The surface covered by this antibody Fv lies on a rhodanese-related sulfurtransferase from Actinomycetes. The heavy chain (HC) sits against a short helix bearing glutamate, tryptophan, threonine and histidine, and reaches an adjoining hydrophobic patch. The light chain (LC) meets an asparagine-glycine loop.

Target sequence: MSYAGDLAPATAWDHIAAGAVLVDVRTEGEWTHIGVPDTSALNTEPVFIQWNLANGSNNPQFLAELLQAVPTEKSLVVLCRSGARSIAAATAATAAGYTAYNVLEGFEGEPDRYGDRVVNGWKNRKLPWR

Starting Fv: VH: QVQLVQSGAEVKKPGASVKVSCKGSGYDFKRTAIHWVRQAPGQRLEWIGEIVNVIGKTKYNQKFKGRVTLTVDISASTAYMELSSLRSEDTAVYYCARREYEIVLDIWGQGTLVTVSS VL: DVVMTQSPLSLPVTPGEPASISCRSSQSLLDNYGYNQLNWYLQKPGQSPQLLIYGASNRFSGVPDRFSGSGSGTDFTLKISRVEAEDVGVYYCMQSSELPITFGQGTKVEIK

A model of the two together, with the target as the first chain:
């Protein structure tokens, strides 16, 4: 794997508590209409950088925005809706010199057999969000 | 009804700063973004920047980077644009406008005239 | 920056007659979902701009059906089927495909 590894949501929380930076790579629409992770209890703020833009294309400024927001010596914990974009983003960050983990299950989790996202993910695991 | 209401006209000297407010009402302010656009006399509409209200994330037109700061106060449903180191060419009407989902700049404020003169 | 070019820049019209405004972009505005990142606005005298058409062809809420938009990629058209006195003002096209957002020069529509 071309990134540091996968973390369950609760383990991701422990990494953030230890100084890692949470990077939410979902779209603005997801941030505004679904909600965002809340790390204020850990005295830190997530970093929000879209992996894909609203127009459906990859964000060509992803790494530039990341380098501006987070020093390369910081570990990253990368989060998307359910895992795919965060793996791609963690891979790109690793190539740029970061130690980057993926958050398994993402923010909303995987759909069940009826299409509902009610089983896993940051929100369903009751980690703080707003 | 959905509206954006801006603060009143400002007269400033070169080198000063101005802060324009934009209060949203009639909709869920947190769930949108605010853009800022200006129109100098005889000039095109010119995009200044945007802020995503729920997280405060900003993007700026490079022309203004270093002089403009966009902020929001979610509890007051109000966005702010601060422009520093004013020059006479910054004399313009400054608009805020909303982005809701895929509809960019769907509702505009009434505009705020900023006049920079010595 | 994406350059937006409107024509004509001045459009005197007779009430009841059709009007047509062209907008051309320096690069395609079509996104990966088939949506054109192109809006049309009307700025009536002494007012802020108001949205008429979004996504090249979708009328915004409350906009009369005499306004229609068409085109894709780099070439777009706004049509007014029968111009009314209240339609006077400056019309702008706008692209939101890339930052910075950019506007056309404007087309001033006025009654002959």
């Amino acid at each position: 794997m071309s990134y540091a590894g996968d973390l369950a949501p609760a383990t991701a929380w422990d990494h953030i508590a230890a100084g890692a930076v949470l990077v939410d790579v979902r779209t603005e629409g997801e941030w505004t209409h679904i909600g965002v992770p809340d790390t204020s209890a850990l005295n830190t703020e997530p970093v929000f950088i879209q992996w894909n833009l609203a127009n459906g294309s990859n964000n060509p400024q992803f790494l530039a925005e990341l380098l501006q927001a987070v020093p390369t010596e910081k570990s990253l914990v990368v989060l998307c809706r359910s895992g795919a974009r965060s793996i791609a983003a963690a891979t790109a960050a690793t190539a740029a010199g970061y130690t980057a983990y993926n958050v398994l299950e993402g923010f909303e989790g995987e759909p069940d057999r009826y299409g509902d996202r009610v089983v896993n993910g940051w929100k369903n695991r009751k980690l703080p969000w707003r | 009804q959905v509206q954006l209401v801006q603060s009143g006209a400002e007269v400033k000297k070169p080198g000063a700063s101005v802060k324009v407010s934009c209060k949203g009402s009639g909709y869920d302010f947190k769930r949108t973004a605010i853009h800022w656009v200006r129109q100098a006399p005889g000039q095109r509409l010119e995009w200044i920047g945007e802020i995503v209200n729920v997280i405060g994330k900003t993007k700026y037109n490079q022309k203004f980077k270093g002089r403009v700061t966009l902020t929001v106060d979610i509890s007051a449903s109000t966005a702010y644009m601060e422009l520093s180191s004013l020059r006479s060419e910054d004399t313009a009407v400054y608009y805020c406008a909303r982005r809701e989902y895929e509809i960019v700049l769907d509702i505009w404020g009434q505009g705020t005239l900023v006049t920079v003169s010595s | 920056d994406v350059v937006m070019t409107q024509s004509p820049l001045s459009l005197p019209v007779t009430p009841g007659e059709p009007a047509s405004i062209s907008c051309r972009s320096s690069q395609s505005l079509l996104d990966n979902y088939g949506y054109n990142q192109l809006n049309w606005y009307l700025q009536k005298p002494g007012q802020s701009p108001q949205l008429l058409i979004y996504g090249a062809s979708n009328r915004f809420s409350g906009v009369p059906d005499r306004f229609s938009g068409s085109g894709s990629g780099t070439d777009f058209t706004l049509k007014i089927s029968r111009v009314e006195a209240e339609d006077v003002g400056v019309y702008y096209c706008m692209q939101s495909s890339e930052l910075p957002i950019t506007f056309g020069q404007g087309t001033k529509v006025e009654i002959k």

All structures and binding outcomes here are computer predictions, not measurements. Numbering runs sequentially along each chain and follows no antibody scheme. Binder residues carry HC or LC, and each design is compared with the reference, the best design so far.

We begin with HC R31W in CDR-H1, where the arginine hydrogen-bonds to the backbone of target Thr32 and rests against target His33. The modeled complex suggests that the change greatly loosens binding. No reliable pose emerges, perhaps because a rigid indole cannot stand in for a flexible, charged chain. The reference stays.

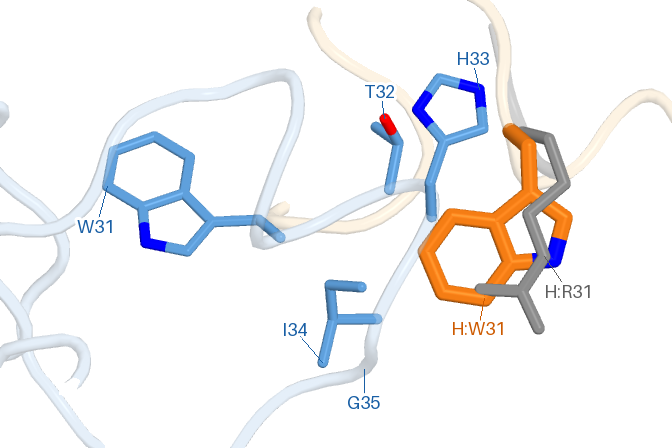
HC R31W laid onto the reference pose, with the old side chain gray, the new one orange and target Trp31 to Gly35 blue. In every panel, a dashed line is a polar contact in that particular model; the text follows the consensus of the predictions, so the two can differ.

LC S97Y replaces a CDR-L3 serine that has no lasting target contact. As a result, a great deal of predicted affinity is gained, and this design becomes the reference. The tyrosine lies against target Asn55 and makes a backbone hydrogen bond with it. Better coverage of the loop probably outweighs some lost HC packing along the helix.

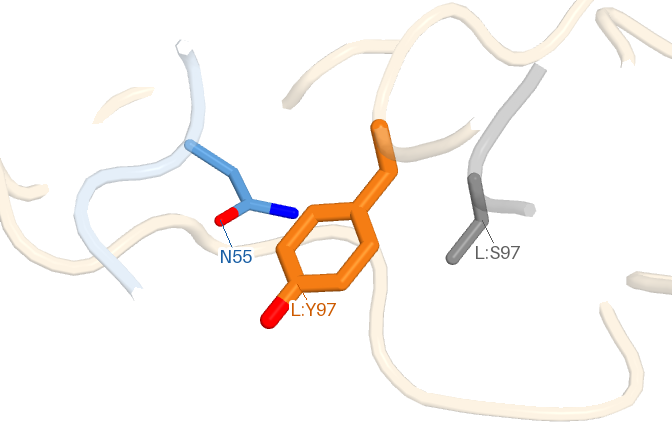
LC S97Y beside target Asn55.

HC R31L removes the arginine, which now leans on target Thr32. This variant's computed binding is far weaker than that of the reference. Leucine, like tryptophan, yields no dependable pose, suggesting that hydrophobic bulk cannot replace arginine's polar tip.

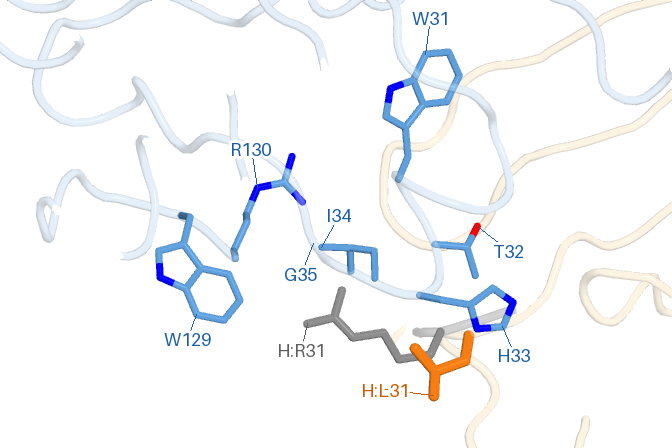
HC R31L with target Trp31 to Gly35, Trp129 and Arg130.

HC T32H changes a CDR-H1 threonine that only grazes target Thr32. With histidine, predicted affinity stays about where it was, and the reference stands. The ring brushes target Thr32 and His33, and HC Arg31 gains a backbone hydrogen bond to the latter, apparently to little effect.

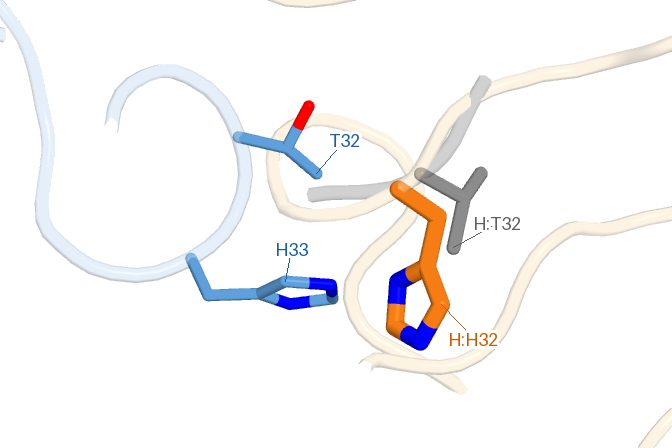
HC T32H near target Thr32 and His33.

HC K59H, in CDR-H2, replaces a lysine in marginal contact with target Glu28. The change seems not to matter for modeled binding and is not kept. Histidine hydrogen-bonds to the glutamate, which may simply offset the lost attraction of lysine's charge.

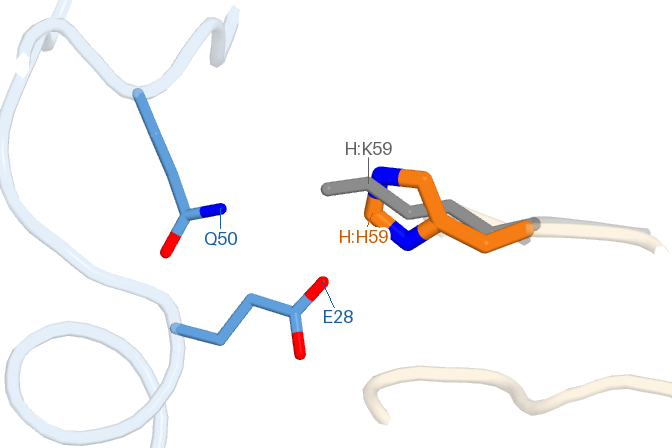
HC K59H with target Glu28 and Gln50.

HC V54Y alters a CDR-H2 valine that packs against target Val36 and makes a backbone hydrogen bond to target Arg130. The prediction is that binding is sharply down. The binder cannot be placed with confidence, plausibly because the ring is too large for the valine's space.

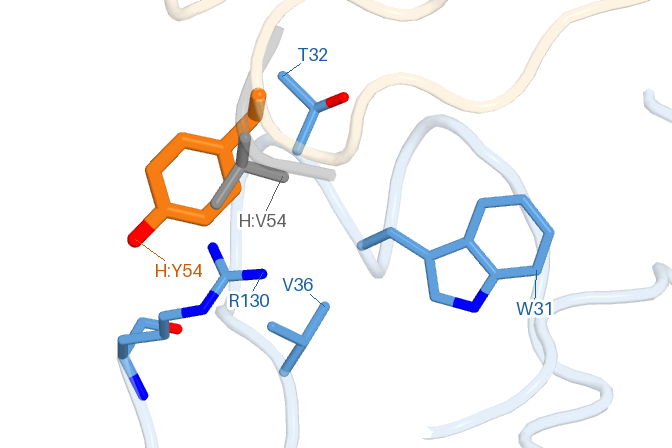
HC V54Y among target Trp31, Thr32, Val36 and Arg130.

LC N32Q lengthens a CDR-L1 asparagine that pairs backbone to backbone with target Asn55, lies against target Gly56 and hydrogen-bonds to that glycine's backbone. The modeled complex suggests looser binding. The bond to the glycine disappears while the other contacts remain, so the extra methylene probably misplaces the amide. A new salt bridge from HC Lys59 to target Glu28 does not compensate.

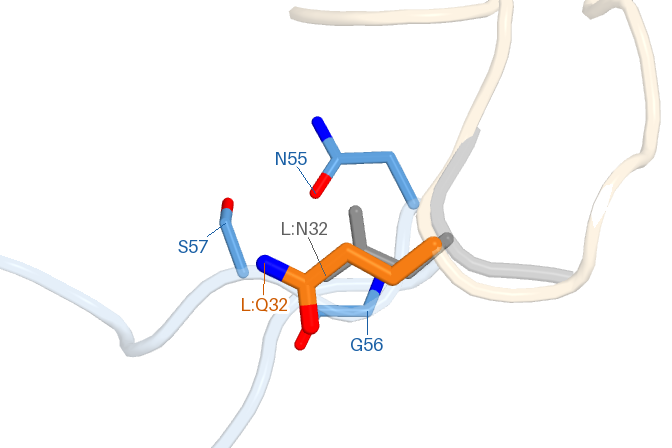
LC N32Q beside target Asn55, Gly56 and Ser57.

LC Y97R exchanges the tyrosine lying against target Asn55. As a result, much predicted affinity is lost. Arginine keeps both the packing and the backbone hydrogen bond, although HC Val54 leaves target Val36. These contacts hardly explain so large a drop; the aromatic ring itself may matter.

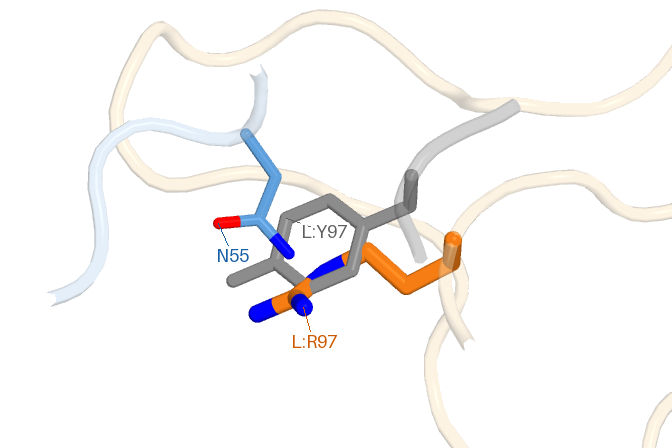
LC Y97R next to target Asn55.

HC R99Q and LC I101L come together. The CDR-H3 arginine forms a salt bridge with target Glu28, while the CDR-L3 isoleucine makes no consistent contact. This variant's computed binding is stronger, and it becomes the reference. Glutamine only skims the glutamate and leucine stays off the target, but HC Arg31 regains its hydrogen bond to target Thr32, and HC Val54 shifts there from target Val36. The helix may be better seated, though neither change can be credited alone.

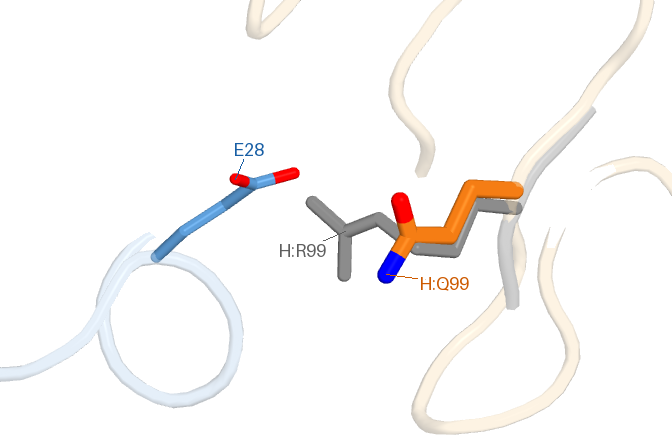
HC R99Q beside target Glu28.

LC D31H replaces a CDR-L1 aspartate resting on target Asn55. With this change, predicted affinity falls. Histidine keeps that contact and hydrogen-bonds to the backbones of target Ala54 and Gly56, and LC Gln37 also reaches the loop. However, LC Tyr33 loses its hold on the loop and HC Val54 leaves target Thr32. The lost packing probably costs more than the new bonds return.

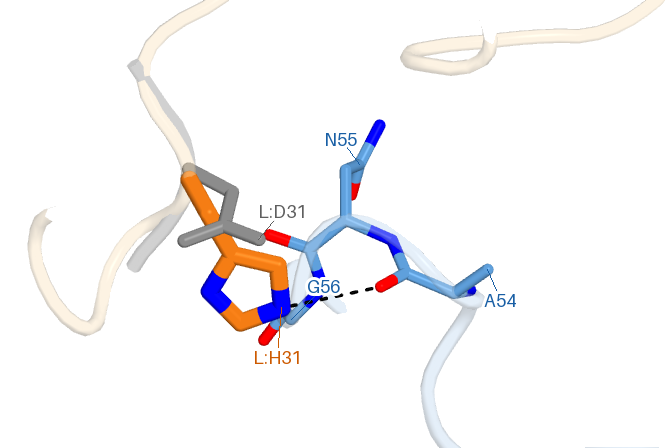
LC D31H with target Ala54, Asn55 and Gly56.

HC T32V revisits the threonine at the fringe of target Thr32. It seems to make no real difference to computed binding and is not kept. Valine touches just as lightly, with small packing shifts nearby, so the hydroxyl appears dispensable.

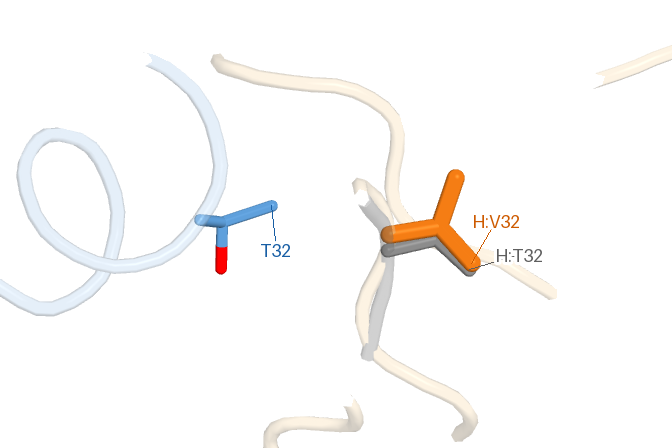
HC T32V near target Thr32.

HC Y101Q removes a CDR-H3 ring that lies against target His33. Here predicted binding is flat, and the reference stands. Glutamine preserves the packing and adds a backbone hydrogen bond to the histidine, suggesting that a ring is not required.

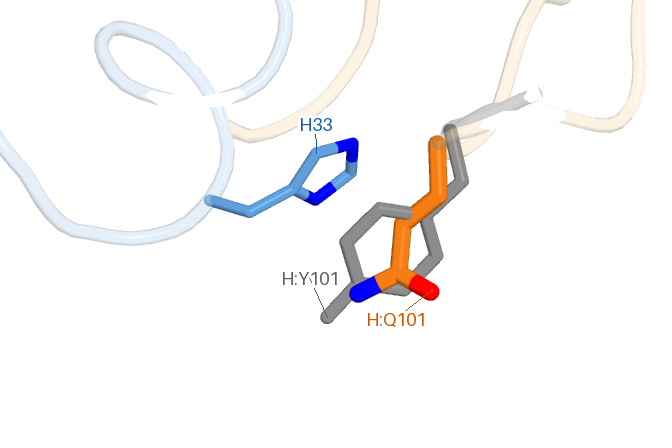
HC Y101Q beside target His33.

The next design combines HC V52Y with LC D31H. The CDR-H2 valine sits against target Glu28, and the aspartate against target Asn55. Modeling suggests that the pair loosens binding severely, and no trustworthy pose results. Since LC D31H alone is less damaging, the tyrosine likely adds to the harm by crowding the helix.

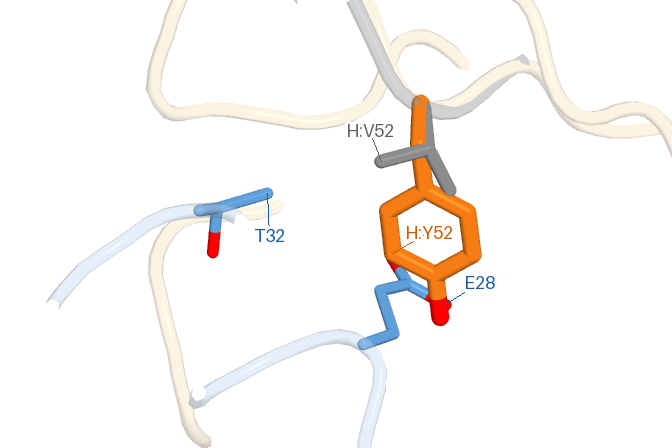
HC V52Y laid onto the reference pose, with target Glu28 and Thr32.

LC N32D is paired with LC E98A. The asparagine bonds to target Asn55 and Gly56, while the CDR-L3 glutamate scarcely reaches the former. As a result of the pair, predicted affinity is lost. Alanine makes no stable contact, and aspartate, lacking an amide donor, loses the same bond to the glycine that glutamine does. That is a plausible cause, though the two changes are not separated.

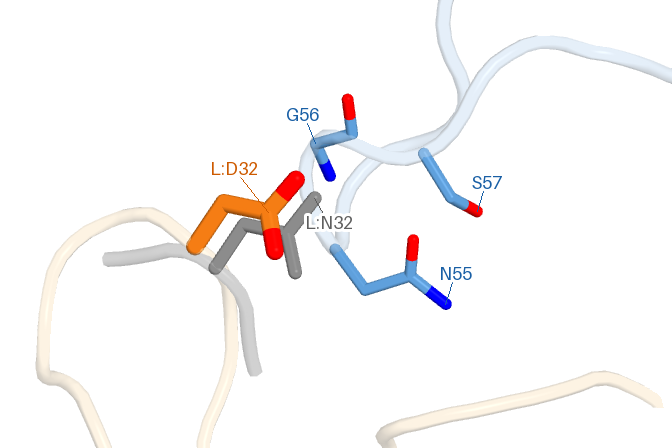
LC N32D with target Asn55, Gly56 and Ser57.

HC Y101L again replaces the tyrosine against target His33. This variant's computed binding is on par with the reference, which stays. Like glutamine, leucine contacts the histidine and forms a backbone hydrogen bond, so varied side chains seem to serve.

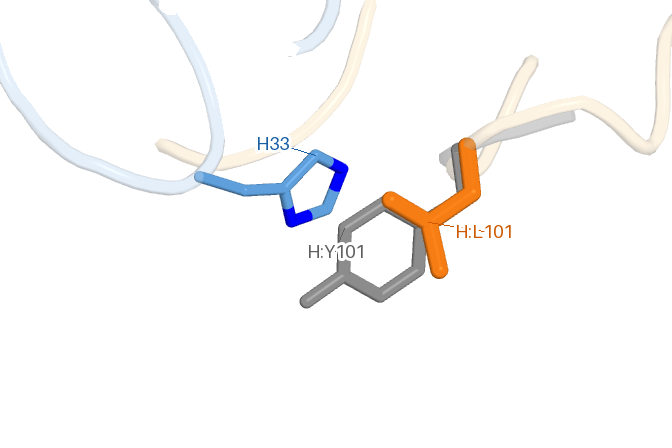
HC Y101L beside target His33.

LC Y35K changes a CDR-L1 tyrosine with no persistent target contact. With lysine, predicted affinity rises, and this design becomes the reference. Lysine also stays clear of the target, while HC Val54 regains target Val36. Direct contacts at the changed position do not explain the gain; an effect on loop shape or overall charge is possible.

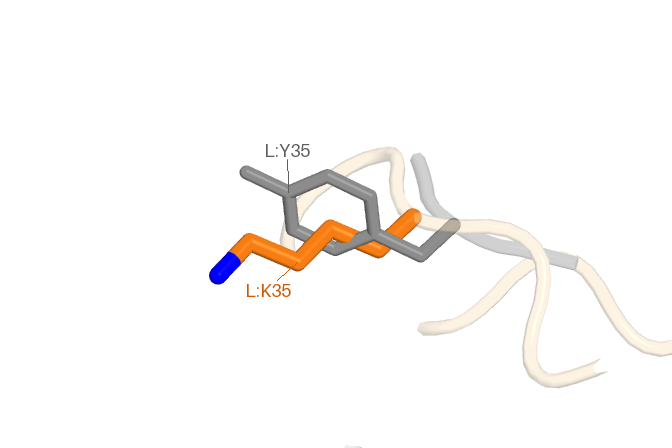
LC Y35K, with no target residue close enough to be drawn.

HC Q99N shortens the glutamine that skims target Glu28. The change seems not to matter for predicted binding and is not kept. Asparagine touches the glutamate just as faintly, so neither amide appears to contribute much directly.

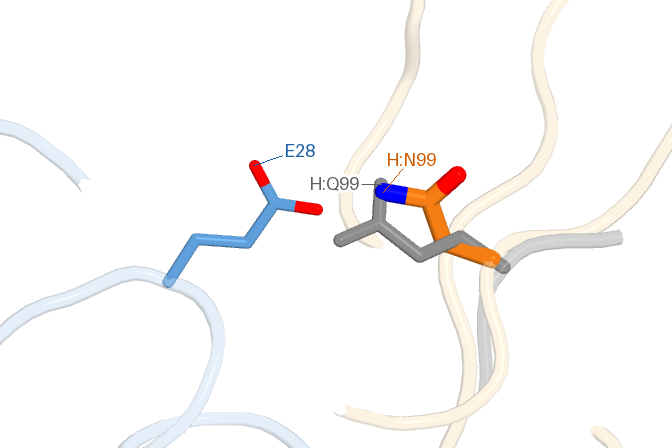
HC Q99N near target Glu28.

The best design overall carries HC R99Q with LC Y35K, S97Y and I101L. Its interface is confidently modeled, and its predicted binding is far stronger than that of the start.

Final Fv: VH: QVQLVQSGAEVKKPGASVKVSCKGSGYDFKRTAIHWVRQAPGQRLEWIGEIVNVIGKTKYNQKFKGRVTLTVDISASTAYMELSSLRSEDTAVYYCARQEYEIVLDIWGQGTLVTVSS VL: DVVMTQSPLSLPVTPGEPASISCRSSQSLLDNYGKNQLNWYLQKPGQSPQLLIYGASNRFSGVPDRFSGSGSGTDFTLKISRVEAEDVGVYYCMQSYELPLTFGQGTKVEIK

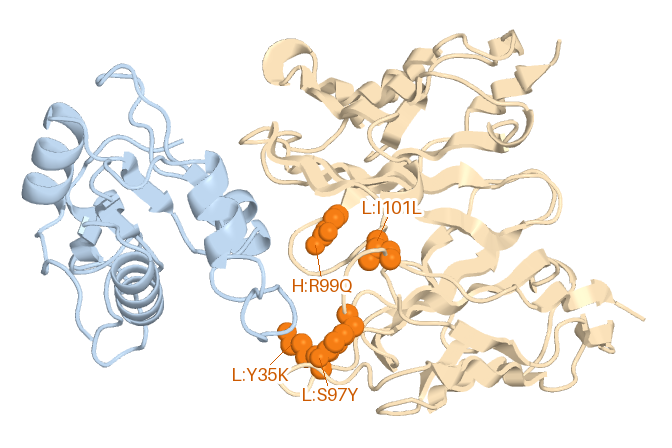
The final complex, with the target pale blue, the binder pale orange and side chains that differ from the start as orange spheres.

At the target's Asn55-Gly56 loop, the predictions favor tyrosine at LC 97, asparagine at LC 32 for its short hydrogen-bonding amide, and aspartate over histidine at LC 31, with LC Tyr33 packed alongside. At the helix, they favor arginine at HC 31 and compact valines at HC 52 and 54. HC Ile55 covers target Trp31, Val36 and Phe48, and HC Lys57 forms a salt bridge with target Glu65, although neither position is varied here.

Away from these contacts, the predictions prefer lysine to tyrosine at LC 35, and favor a neutral amide at HC 99 together with leucine at LC 101. HC 32, 59 and 101 tolerate the replacements tried. The changes to avoid are hydrophobic substitutes for HC Arg31, large rings at HC 54 and probably HC 52, arginine at LC 97, and those that sacrifice the existing hydrogen bonds or packing on the target loop.